The target is an N-acetyltransferase domain-containing protein from Acetobacterium, possibly a single domain of it: MDEKDYDRIHDLMKASFQEEEIRTYESGLKQLEYTNYRILTVRNKDADIIGFIADWELESFIFLEHFAVDTKYRGAGIGSAMLATYLNQATNTVILEVEDYDTEIEKRRIGFYQRMGFHLSEFGYLQPILRGDTCKEIPLRIMSFSDKLTEQDFNTFKNEVFSKIYKVSN

The starting design is a 66-residue minibinder: MARRRRRRVTPEDVVESLREDGFRAKLEEDEDGREIVRIEDPEGNVLAREIWQDGVPISLEVSDVN

Predicted complex (target, then binder):
């Protein structure tokens, strides 16, 4: 991915997620050097990046870390089409995090994923602190496509994410 | 790598999800029998078309919004 495209991706990340949920520009750019991390893009007819999915291929799971659509296109509903394409190509169980807050925004996000075939887990964790300049831990639950996780699968996933992505001890 | 066949998202799932969120979406069929998820703005203009073949999405065409 060239710097122009990454600049655009980073702008979409800042517009779509809280600061605690994303990496710095430099750290995120270095992350593309990992062979198991990728950013899949969707472009309009002018080749502008209008949305993306960033994921990690783990041993037993795919971790969908970030999924965003440009605000100009959110009213068009293309997120469902993007996600359908992604899920039908996935070669393993897809897992994502949602915030464990009882807000209308989170309820709509969970509802969206449930309609697309994700199951909300009864298990969750506190997101580890990712950046030295933040100290906010985010309570999370996870969702999985296409089957609900067992407790054993959840623990396997948590251990992989904490060690390989968050780089912390469990 | 052993892979198991998983439940797949259908064109109907996509249209239903879009309609539940209040968007204008239709399922159409082209001359070759492929299913098309058509997404429209409130004025009826096409914003996106996702073409499905044999239960698999093969392309997503997105128009400019301006």
């Amino acid at each position: 991915m060239d710097e122009k495209d990454y600049d655009r991706i980073h702008d979409l990340m800042k517009a779509s997620f809280q600061e605690e949920e994303i990496r710095t520009y430099e750290s995120g750019l270095k992350q593309l050097e990992y062979t198991n991390y990728r950013i899949l893009t969707v472009r309009n007819k002018d080749a502008d990046i209008i949305g993306f999915i960033a994921d990690w291929e783990l041993e037993s799971f795919i971790f969908l870390e970030h999924f965003a659509v440009d605000t100009k296109y959110r009213g068009a509903g293309i997120g469902s089409a993007m996600l359908a394409t992604y899920l039908n190509q996935a070669t393993n169980t897809v897992i994502l995090e949602v915030e464990d807050y009882d807000t209308e925004i989170e309820k709509r996000r969970i509802g969206f994923y449930q309609r697309m075939g994700f199951h909300l887990s009864e298990f969750g964790y506190l997101q580890p602190i990712l950046r030295g300049d933040t100290c906010k831990e985010i309570p999370l639950r996870i969702m999985s496509f296409s089957d609900k996780l067992t407790e054993q699968d959840f623990n396997t996933f948590k251990n992989e994410v904490f060690s390989k992505i968050y780089k912390v001890s469990n | 790598m052993a892979r198991r066949r998983r439940r797949r998202v259908t064109p109907e799932d996509v249209v239903e999800s879009l309609r539940e969120d209040g968007f204008r979406a239709k399922l159409e069929e082209d001359e070759d029998g492929r299913e098309i998820v058509r997404i429209e703005d409130p004025e009826g203009n096409v914003l996106a078309r996702e073409i499905w073949q044999d239960g698999v999405p093969i392309s997503l065409e997105v128009s400019d919004v301006n």

The site centres on the target's Gly75-Ala76-Gly77 loop and the helix that follows, which presents Ser80, Ala81, Met82, Ala84, Thr85 and Asn88. Around these lie Arg115, Phe145, Tyr73, Ile50 and a loop running from Asn44 to Asp46. The binder covers this surface with its first helix, its third and fourth strands and several loops.

All structures and binding outcomes here come from computation, and none has been measured. Each variant is made from the baseline, the best design up to that point, and compared with it.

## Variant 1: Phe23Glu

The binder's Phe23, in a loop, rests against the target's Gly75 and Gly77. Once Phe23Glu is introduced, the predicted interaction weakens, and the binder has no reliable placement. Glycines leave backbone exposed for a flat ring to cover, a job that a charged carboxylate probably does poorly. The baseline stays.

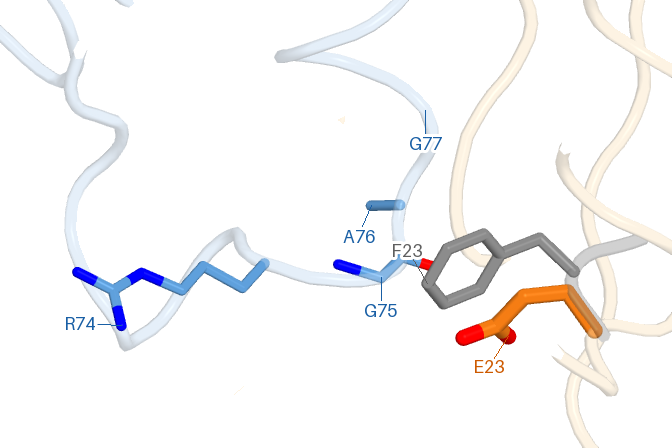
Phe23Glu beside target residues Arg74 to Gly77, with the old side chain gray, the new one orange and the target's residues blue. Each close-up shows one of several predicted models, with close polar atoms joined by dashes; only those that persist from model to model count as bonds in the text.

## Variant 2: Leu60Phe

Leu60, on the binder's fourth strand, lies against the target's Ala81 and Met82. With Leu60Phe, predicted binding comes out weaker than for the baseline, and the docking becomes uncertain. Both side chains are hydrophobic, so the likely problem is fitting a larger, rigid ring against the helix. Leucine is kept.

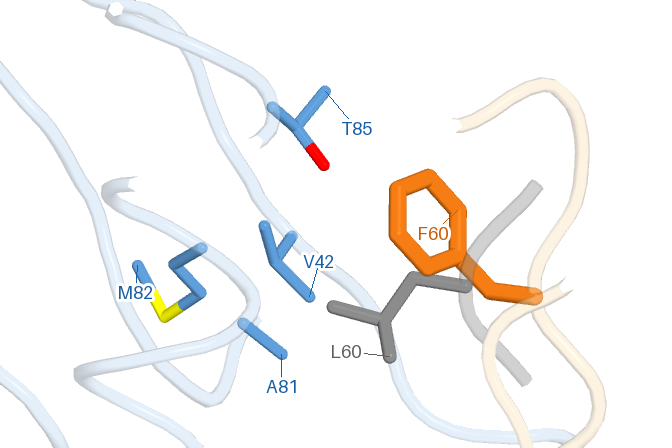
Leu60Phe, laid onto the baseline's pose, with the target's Val42, Ala81, Met82 and Thr85.

## Variant 3: Glu20Gln

Glu20, in the binder's first helix, leans on the target's Arg115. With Glu20Gln, the modelled complex seems more loosely bound and lacks a convincing arrangement. The edit removes a negative charge near an arginine, but the original contact is not a salt bridge, so the cause is unclear. The edit is dropped.

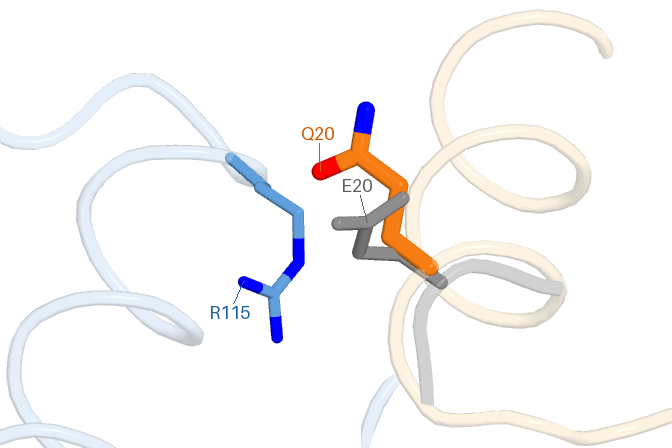
Glu20Gln with the target's Arg115.

## Variant 4: Asn66Leu

Asn66, the binder's last residue, makes no lasting contact with the target. Asn66Leu likely makes the design a looser binder than the baseline, according to a prediction that leaves its position unsettled. The contacts offer no explanation, and asparagine remains.

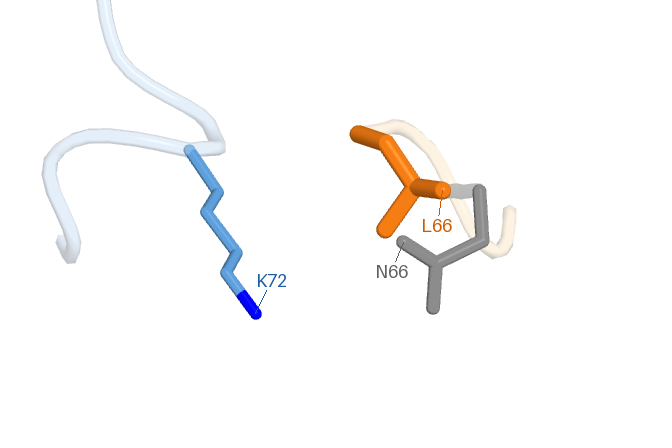
Asn66Leu near the target's Lys72.

## Variant 5: Val65Met

Val65, in the binder's tail, touches the target's Tyr73. The Val65Met substitution is predicted to be roughly neutral for affinity. Methionine keeps Tyr73 and also reaches the target's Lys72, but extra contact at such a peripheral spot may be worth little. The baseline is unchanged.

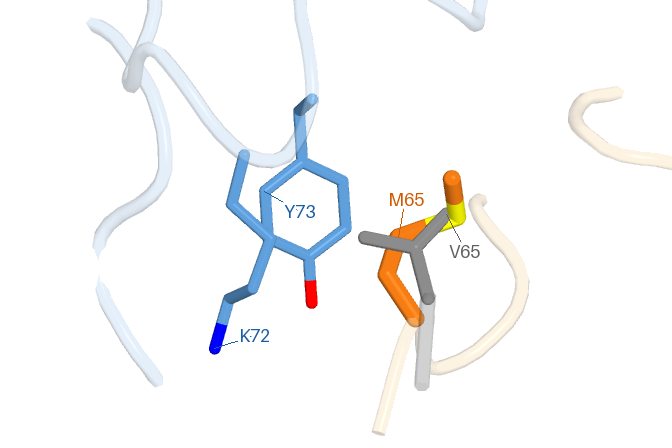
Val65Met with the target's Lys72 and Tyr73.

## Variant 6: Val9Asn

The binder's Val9, in a loop, nestles against the target's Ala84, Leu87 and Phe145, while its backbone hydrogen-bonds to Asn88. Once Val9Asn is introduced, the computed interaction weakens, with no dependable binding geometry. An amide on this hydrophobic patch would probably give up water without finding polar partners in return. Valine stays.

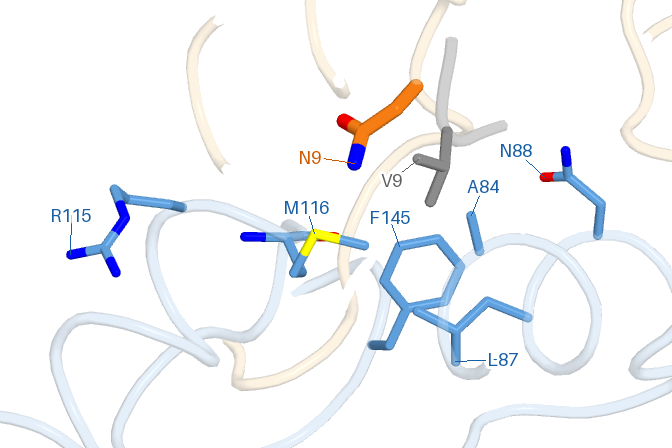
Val9Asn, laid onto the baseline's pose, among the target's Ala84, Leu87, Asn88 and Phe145.

## Variant 7: Ser17Ala

Ser17, in the binder's first helix, hydrogen-bonds to the target's Ser80. With Ser17Ala, binding is expected to come out weaker than for the baseline, and the placement is doubtful. Alanine lacks the hydroxyl, which suggests that this hydrogen bond helps locate the binder's helix. Serine is retained.

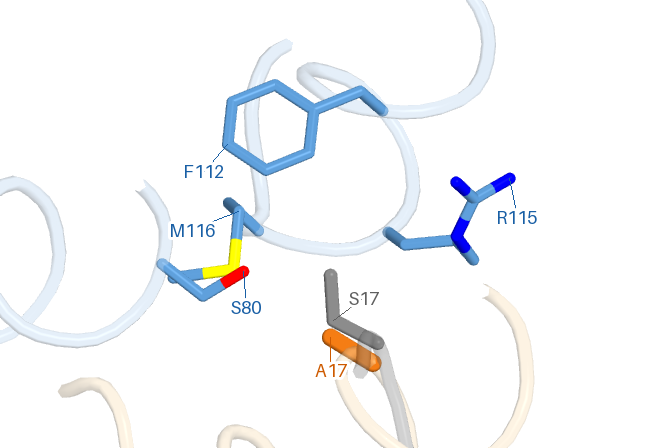
Ser17Ala with the target's Ser80, Phe112, Arg115 and Met116.

## Variant 8: Pro57Tyr

Pro57, on the binder's fourth strand, sits against the target's Thr85 and Asn88. With Pro57Tyr, the predicted complex seems more loosely bound, with no well-defined orientation. Tyrosine adds bulk and removes proline's restraint on the backbone, and either could disturb the fit. The baseline stands.

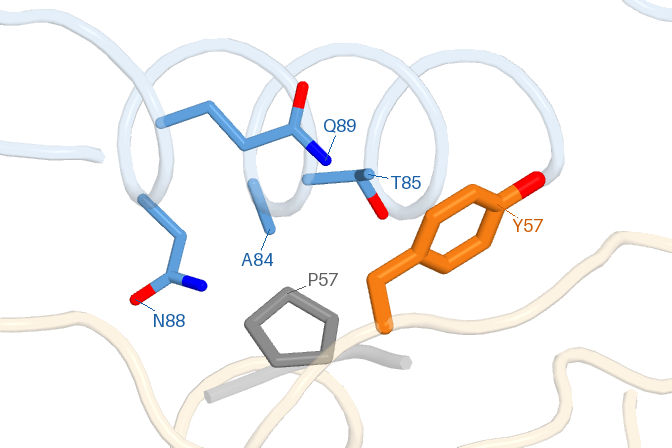
Pro57Tyr with the target's Ala84, Thr85, Asn88 and Gln89.

## Variant 9: Asp64Phe

Asp64, in the binder's tail, hydrogen-bonds to the target's Asn44 and lies near the like-charged Asp46. Asp64Phe is predicted to make the design a looser binder than the baseline, and its docking cannot be trusted. Phenylalanine removes the charge, but presumably leaves this polar loop without a hydrogen-bonding partner. It is not adopted.

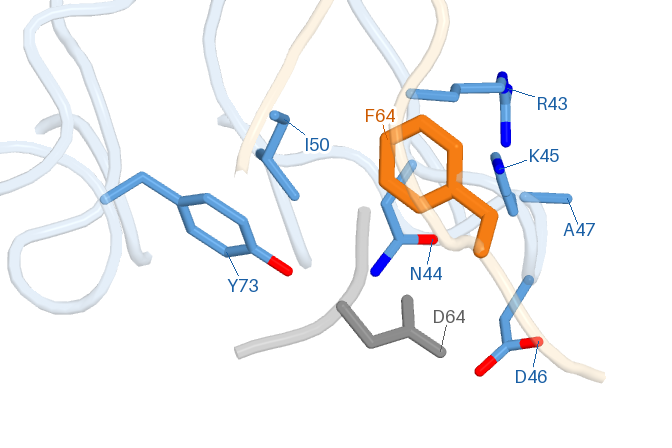
Asp64Phe, laid onto the baseline's pose, with the target's Asn44, Lys45, Asp46 and Tyr73.

## Variant 10: Glu50Leu

Glu50, on the binder's third strand, contacts the target's Ala81 and hydrogen-bonds to Thr85. The Glu50Leu substitution greatly enhances predicted affinity. Leucine keeps the Ala81 contact without the hydrogen bond, and the binder's Trp52 loses touch with the target's Ala84. The gain probably comes from no longer burying a carboxylate against a largely nonpolar helix face, a cost the hydrogen bond may not have repaid. This variant becomes the baseline.

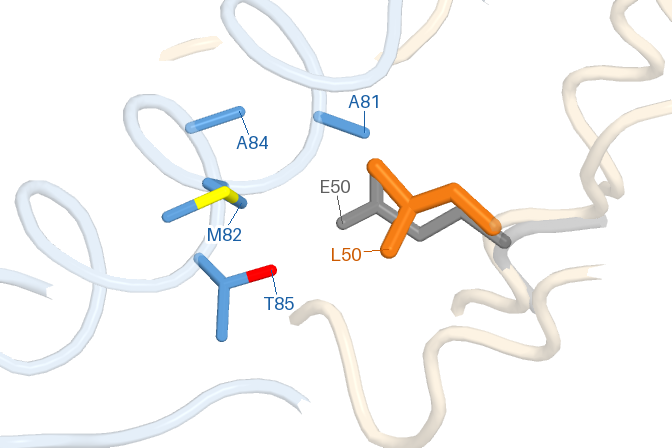
Glu50Leu with the target's Ala81, Met82, Ala84 and Thr85.

## Variant 11: Glu20Asp

In the new baseline, the binder's Glu20 still rests on the target's Arg115. Once Glu20Asp is introduced, the modelled interaction weakens. Aspartate keeps both the charge and the contact, so a negative charge alone is apparently not enough. Its shorter reach or poorer fit to a helix might matter, but the contacts do not say. Glutamate stays.

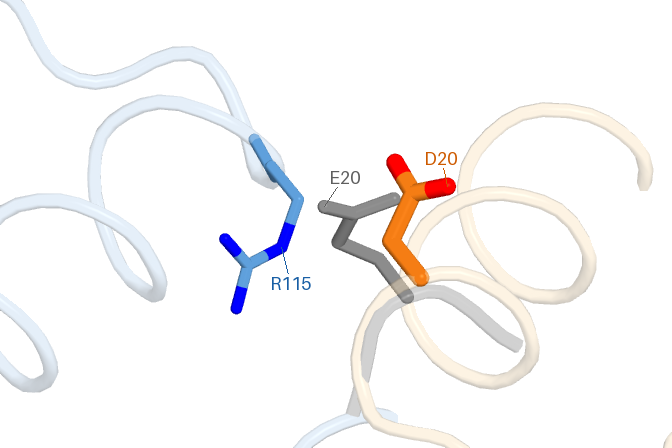
Glu20Asp with the target's Arg115.

## Variant 12: Glu20Asn

This edit also replaces the binder's Glu20, next to the target's Arg115. With Glu20Asn, computed binding comes out about equal to the baseline. Asparagine keeps the contact and adds a hydrogen bond to Arg115, which may offset whatever is lost with glutamate. Since it is as short as aspartate and as neutral as glutamine, neither length nor charge alone explains this position. The baseline is kept.

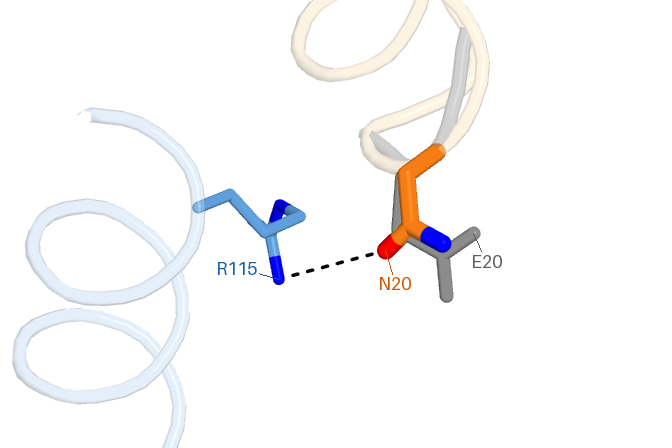
Glu20Asn with the target's Arg115.

## Variant 13: Arg8Lys

Arg8, in a loop near the binder's start, only grazes the target's Asn88. With Arg8Lys, the predicted complex seems just as tightly bound. Lysine brushes the same residue and has the same charge, so the target probably sees little difference. Arginine remains.

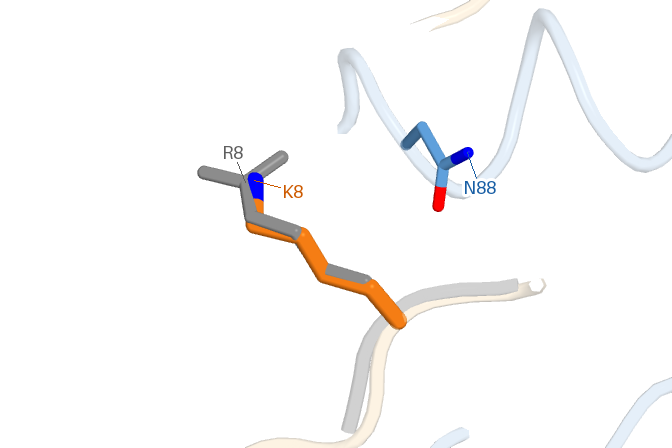
Arg8Lys near the target's Asn88.

## Variant 14: Asp64Asn

The binder's Asp64 now touches the target's Lys45, as well as hydrogen-bonding to Asn44 and sitting close to Asp46. Asp64Asn is predicted to make the design a tighter binder than the baseline. Asparagine keeps the bond to Asn44 and adds hydrogen bonds to Asp46 and the Lys45 backbone. An amide has nearly the shape of a carboxylate but can donate hydrogen bonds, so it likely turns a repulsion into an attraction. The edit joins Glu50Leu in the baseline.

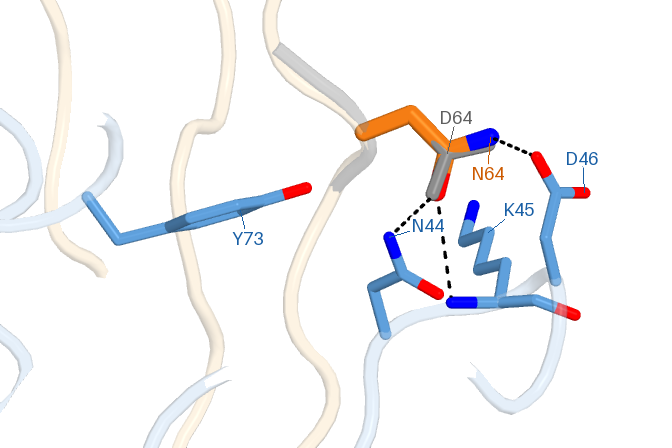
Asp64Asn with the target's Asn44, Lys45, Asp46 and Tyr73.

## Variant 15: Val65Leu

The binder's Val65 lies on the target's Tyr73 and hydrogen-bonds to it through its own backbone. The Val65Leu substitution leaves expected affinity about the same. Leucine preserves both interactions and reaches the target's Lys72, while the binder's Asn64 settles against Asp46. As with methionine, a longer hydrophobic side chain seems tolerated without being useful. Valine is kept.

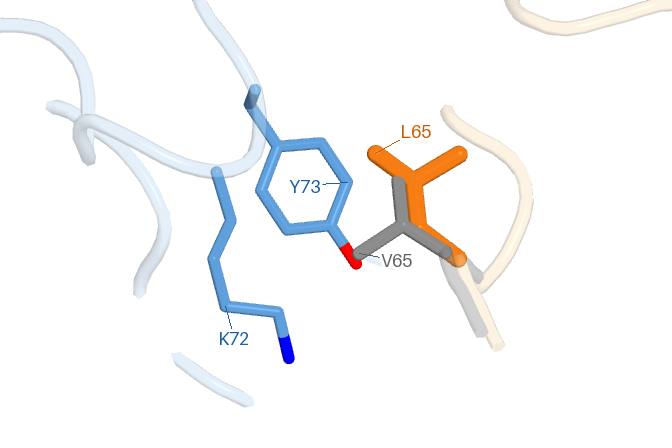
Val65Leu with the target's Lys72 and Tyr73.

## Variant 16: Arg7Tyr

The binder's Arg7, in a loop, makes a backbone hydrogen bond to the target's Ser146. Once Arg7Tyr is introduced, the predicted interaction persists essentially unaltered. The bond disappears and tyrosine only skims the target's Phe145 and Ser146, suggesting that this edge contributes little. The baseline stays.

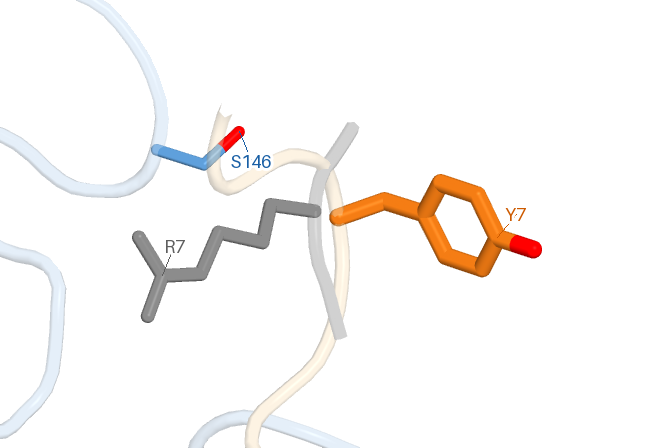
Arg7Tyr near the target's Ser146.

## Variant 17: Asn64His

The binder's Asn64 hydrogen-bonds to the target's Asn44, Asp46 and Lys45 backbone. With Asn64His, modelled binding comes out about level with the baseline. Histidine retains only the Asp46 bond, and the binder's Val62 gains contact with Asn44. Given the phenylalanine result, a ring seems acceptable here if it can donate a hydrogen bond. Asparagine is retained.

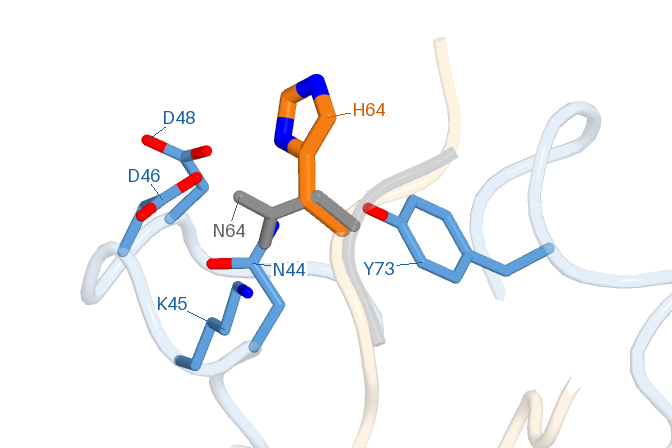
Asn64His with the target's Asn44, Lys45, Asp46, Asp48 and Tyr73.

## Variant 18: Val62Ala

Val62, on the binder's fourth strand, fits against the target's Ile50, Tyr73 and Ile78, and forms a backbone-to-backbone hydrogen bond with Lys45. With Val62Ala, the predicted complex seems far more loosely bound. Alanine makes only glancing contact with the target's Arg43, Asn44, Lys45 and Ile50. Elsewhere, the binder's Leu60 loses Met82 and its Arg7 loses the bond to Ser146. Valine probably fills a hydrophobic hollow and anchors the strand, and it stays.

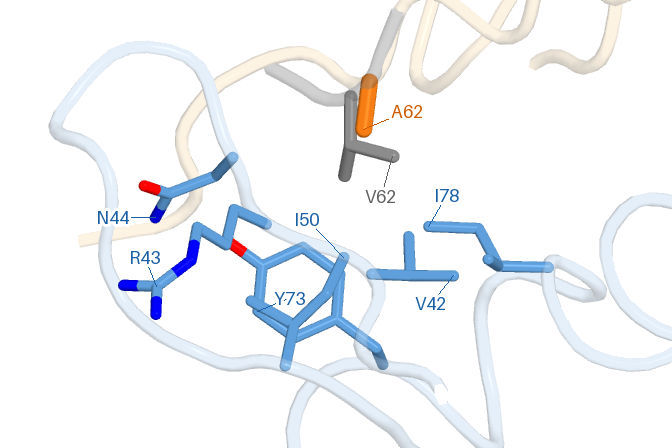
Val62Ala with the target's Val42, Arg43, Asn44, Ile50, Tyr73 and Ile78.

## Variant 19: Leu18Ile

Leu18, in the binder's first helix, meets the target's Gly77 and Ser80. Leu18Ile is predicted to make the design a tighter binder than the baseline. Isoleucine touches the same residues, but contacts shift elsewhere. The binder's Ala48 gains the target's Ile78, Val62 gains Asn44, and the Ser63 backbone hydrogen-bonds to Tyr73. Meanwhile the binder's Phe23 leaves Gly77, Leu47 leaves Ala76, and Arg7 loses its bond to Ser146. The different branching may let the binder seat itself better, though no single contact explains the gain. The edit is carried forward.

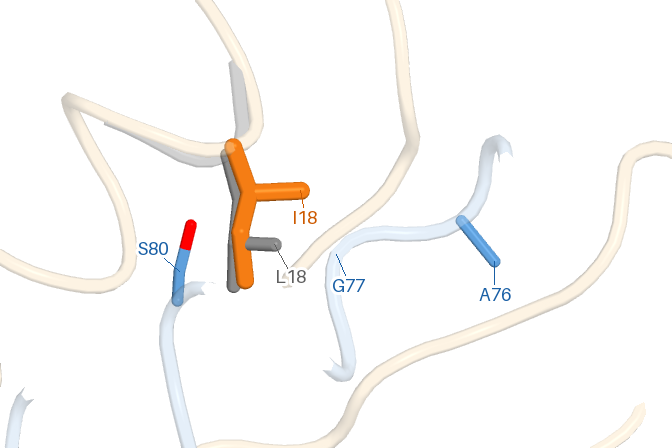
Leu18Ile with the target's Ala76, Gly77 and Ser80.

## The resulting design

The best design combines Leu18Ile, Glu50Leu and Asp64Asn: MARRRRRRVTPEDVVESIREDGFRAKLEEDEDGREIVRIEDPEGNVLARLIWQDGVPISLEVSNVN

It is predicted to bind far more strongly than the starting design, with a confidently modelled interface.

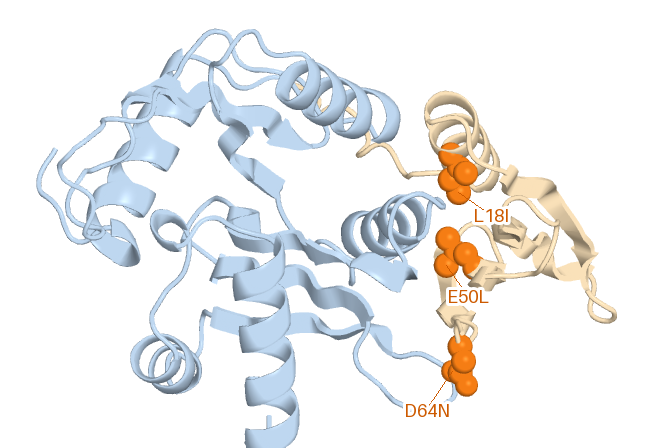
The whole final complex, with the target pale blue, the binder pale orange and the side chains that differ from the start as orange spheres.

## What this target wants

The predictions favor medium-sized aliphatic side chains across the core of the site. On the binder, these are Val9 against the target's Ala84, Leu87 and Phe145, Ile18 against Gly77 and Ser80, Leu50 and Leu60 around Ala81, and Val62 against Ile50 and Tyr73. They also favor keeping the binder's Phe23 over the target's glycine-rich loop and its compact Pro57 beside Thr85 and Asn88.

Polar groups are favored where they have a suitable partner: the binder's Ser17 opposite the target's Ser80, and asparagine or histidine at binder position 64 opposite Asp46. Glutamate or asparagine suits binder position 20 beside the target's Arg115. The binder's Asp21 forms a salt bridge with that arginine, although no variant tests it. Binder positions 7, 8 and 65 accept the replacements tried without predicted gain.

The predictions argue against a carboxylate at binder positions 23, 50 or 64, an amide at 9, the aromatic rings tried at 57 and 60, and phenylalanine at 64. For less clear reasons, they also disfavor glutamine or aspartate at 20 and leucine at 66. The steepest predicted loss comes from shrinking the binder's Val62, so that hollow is best kept filled.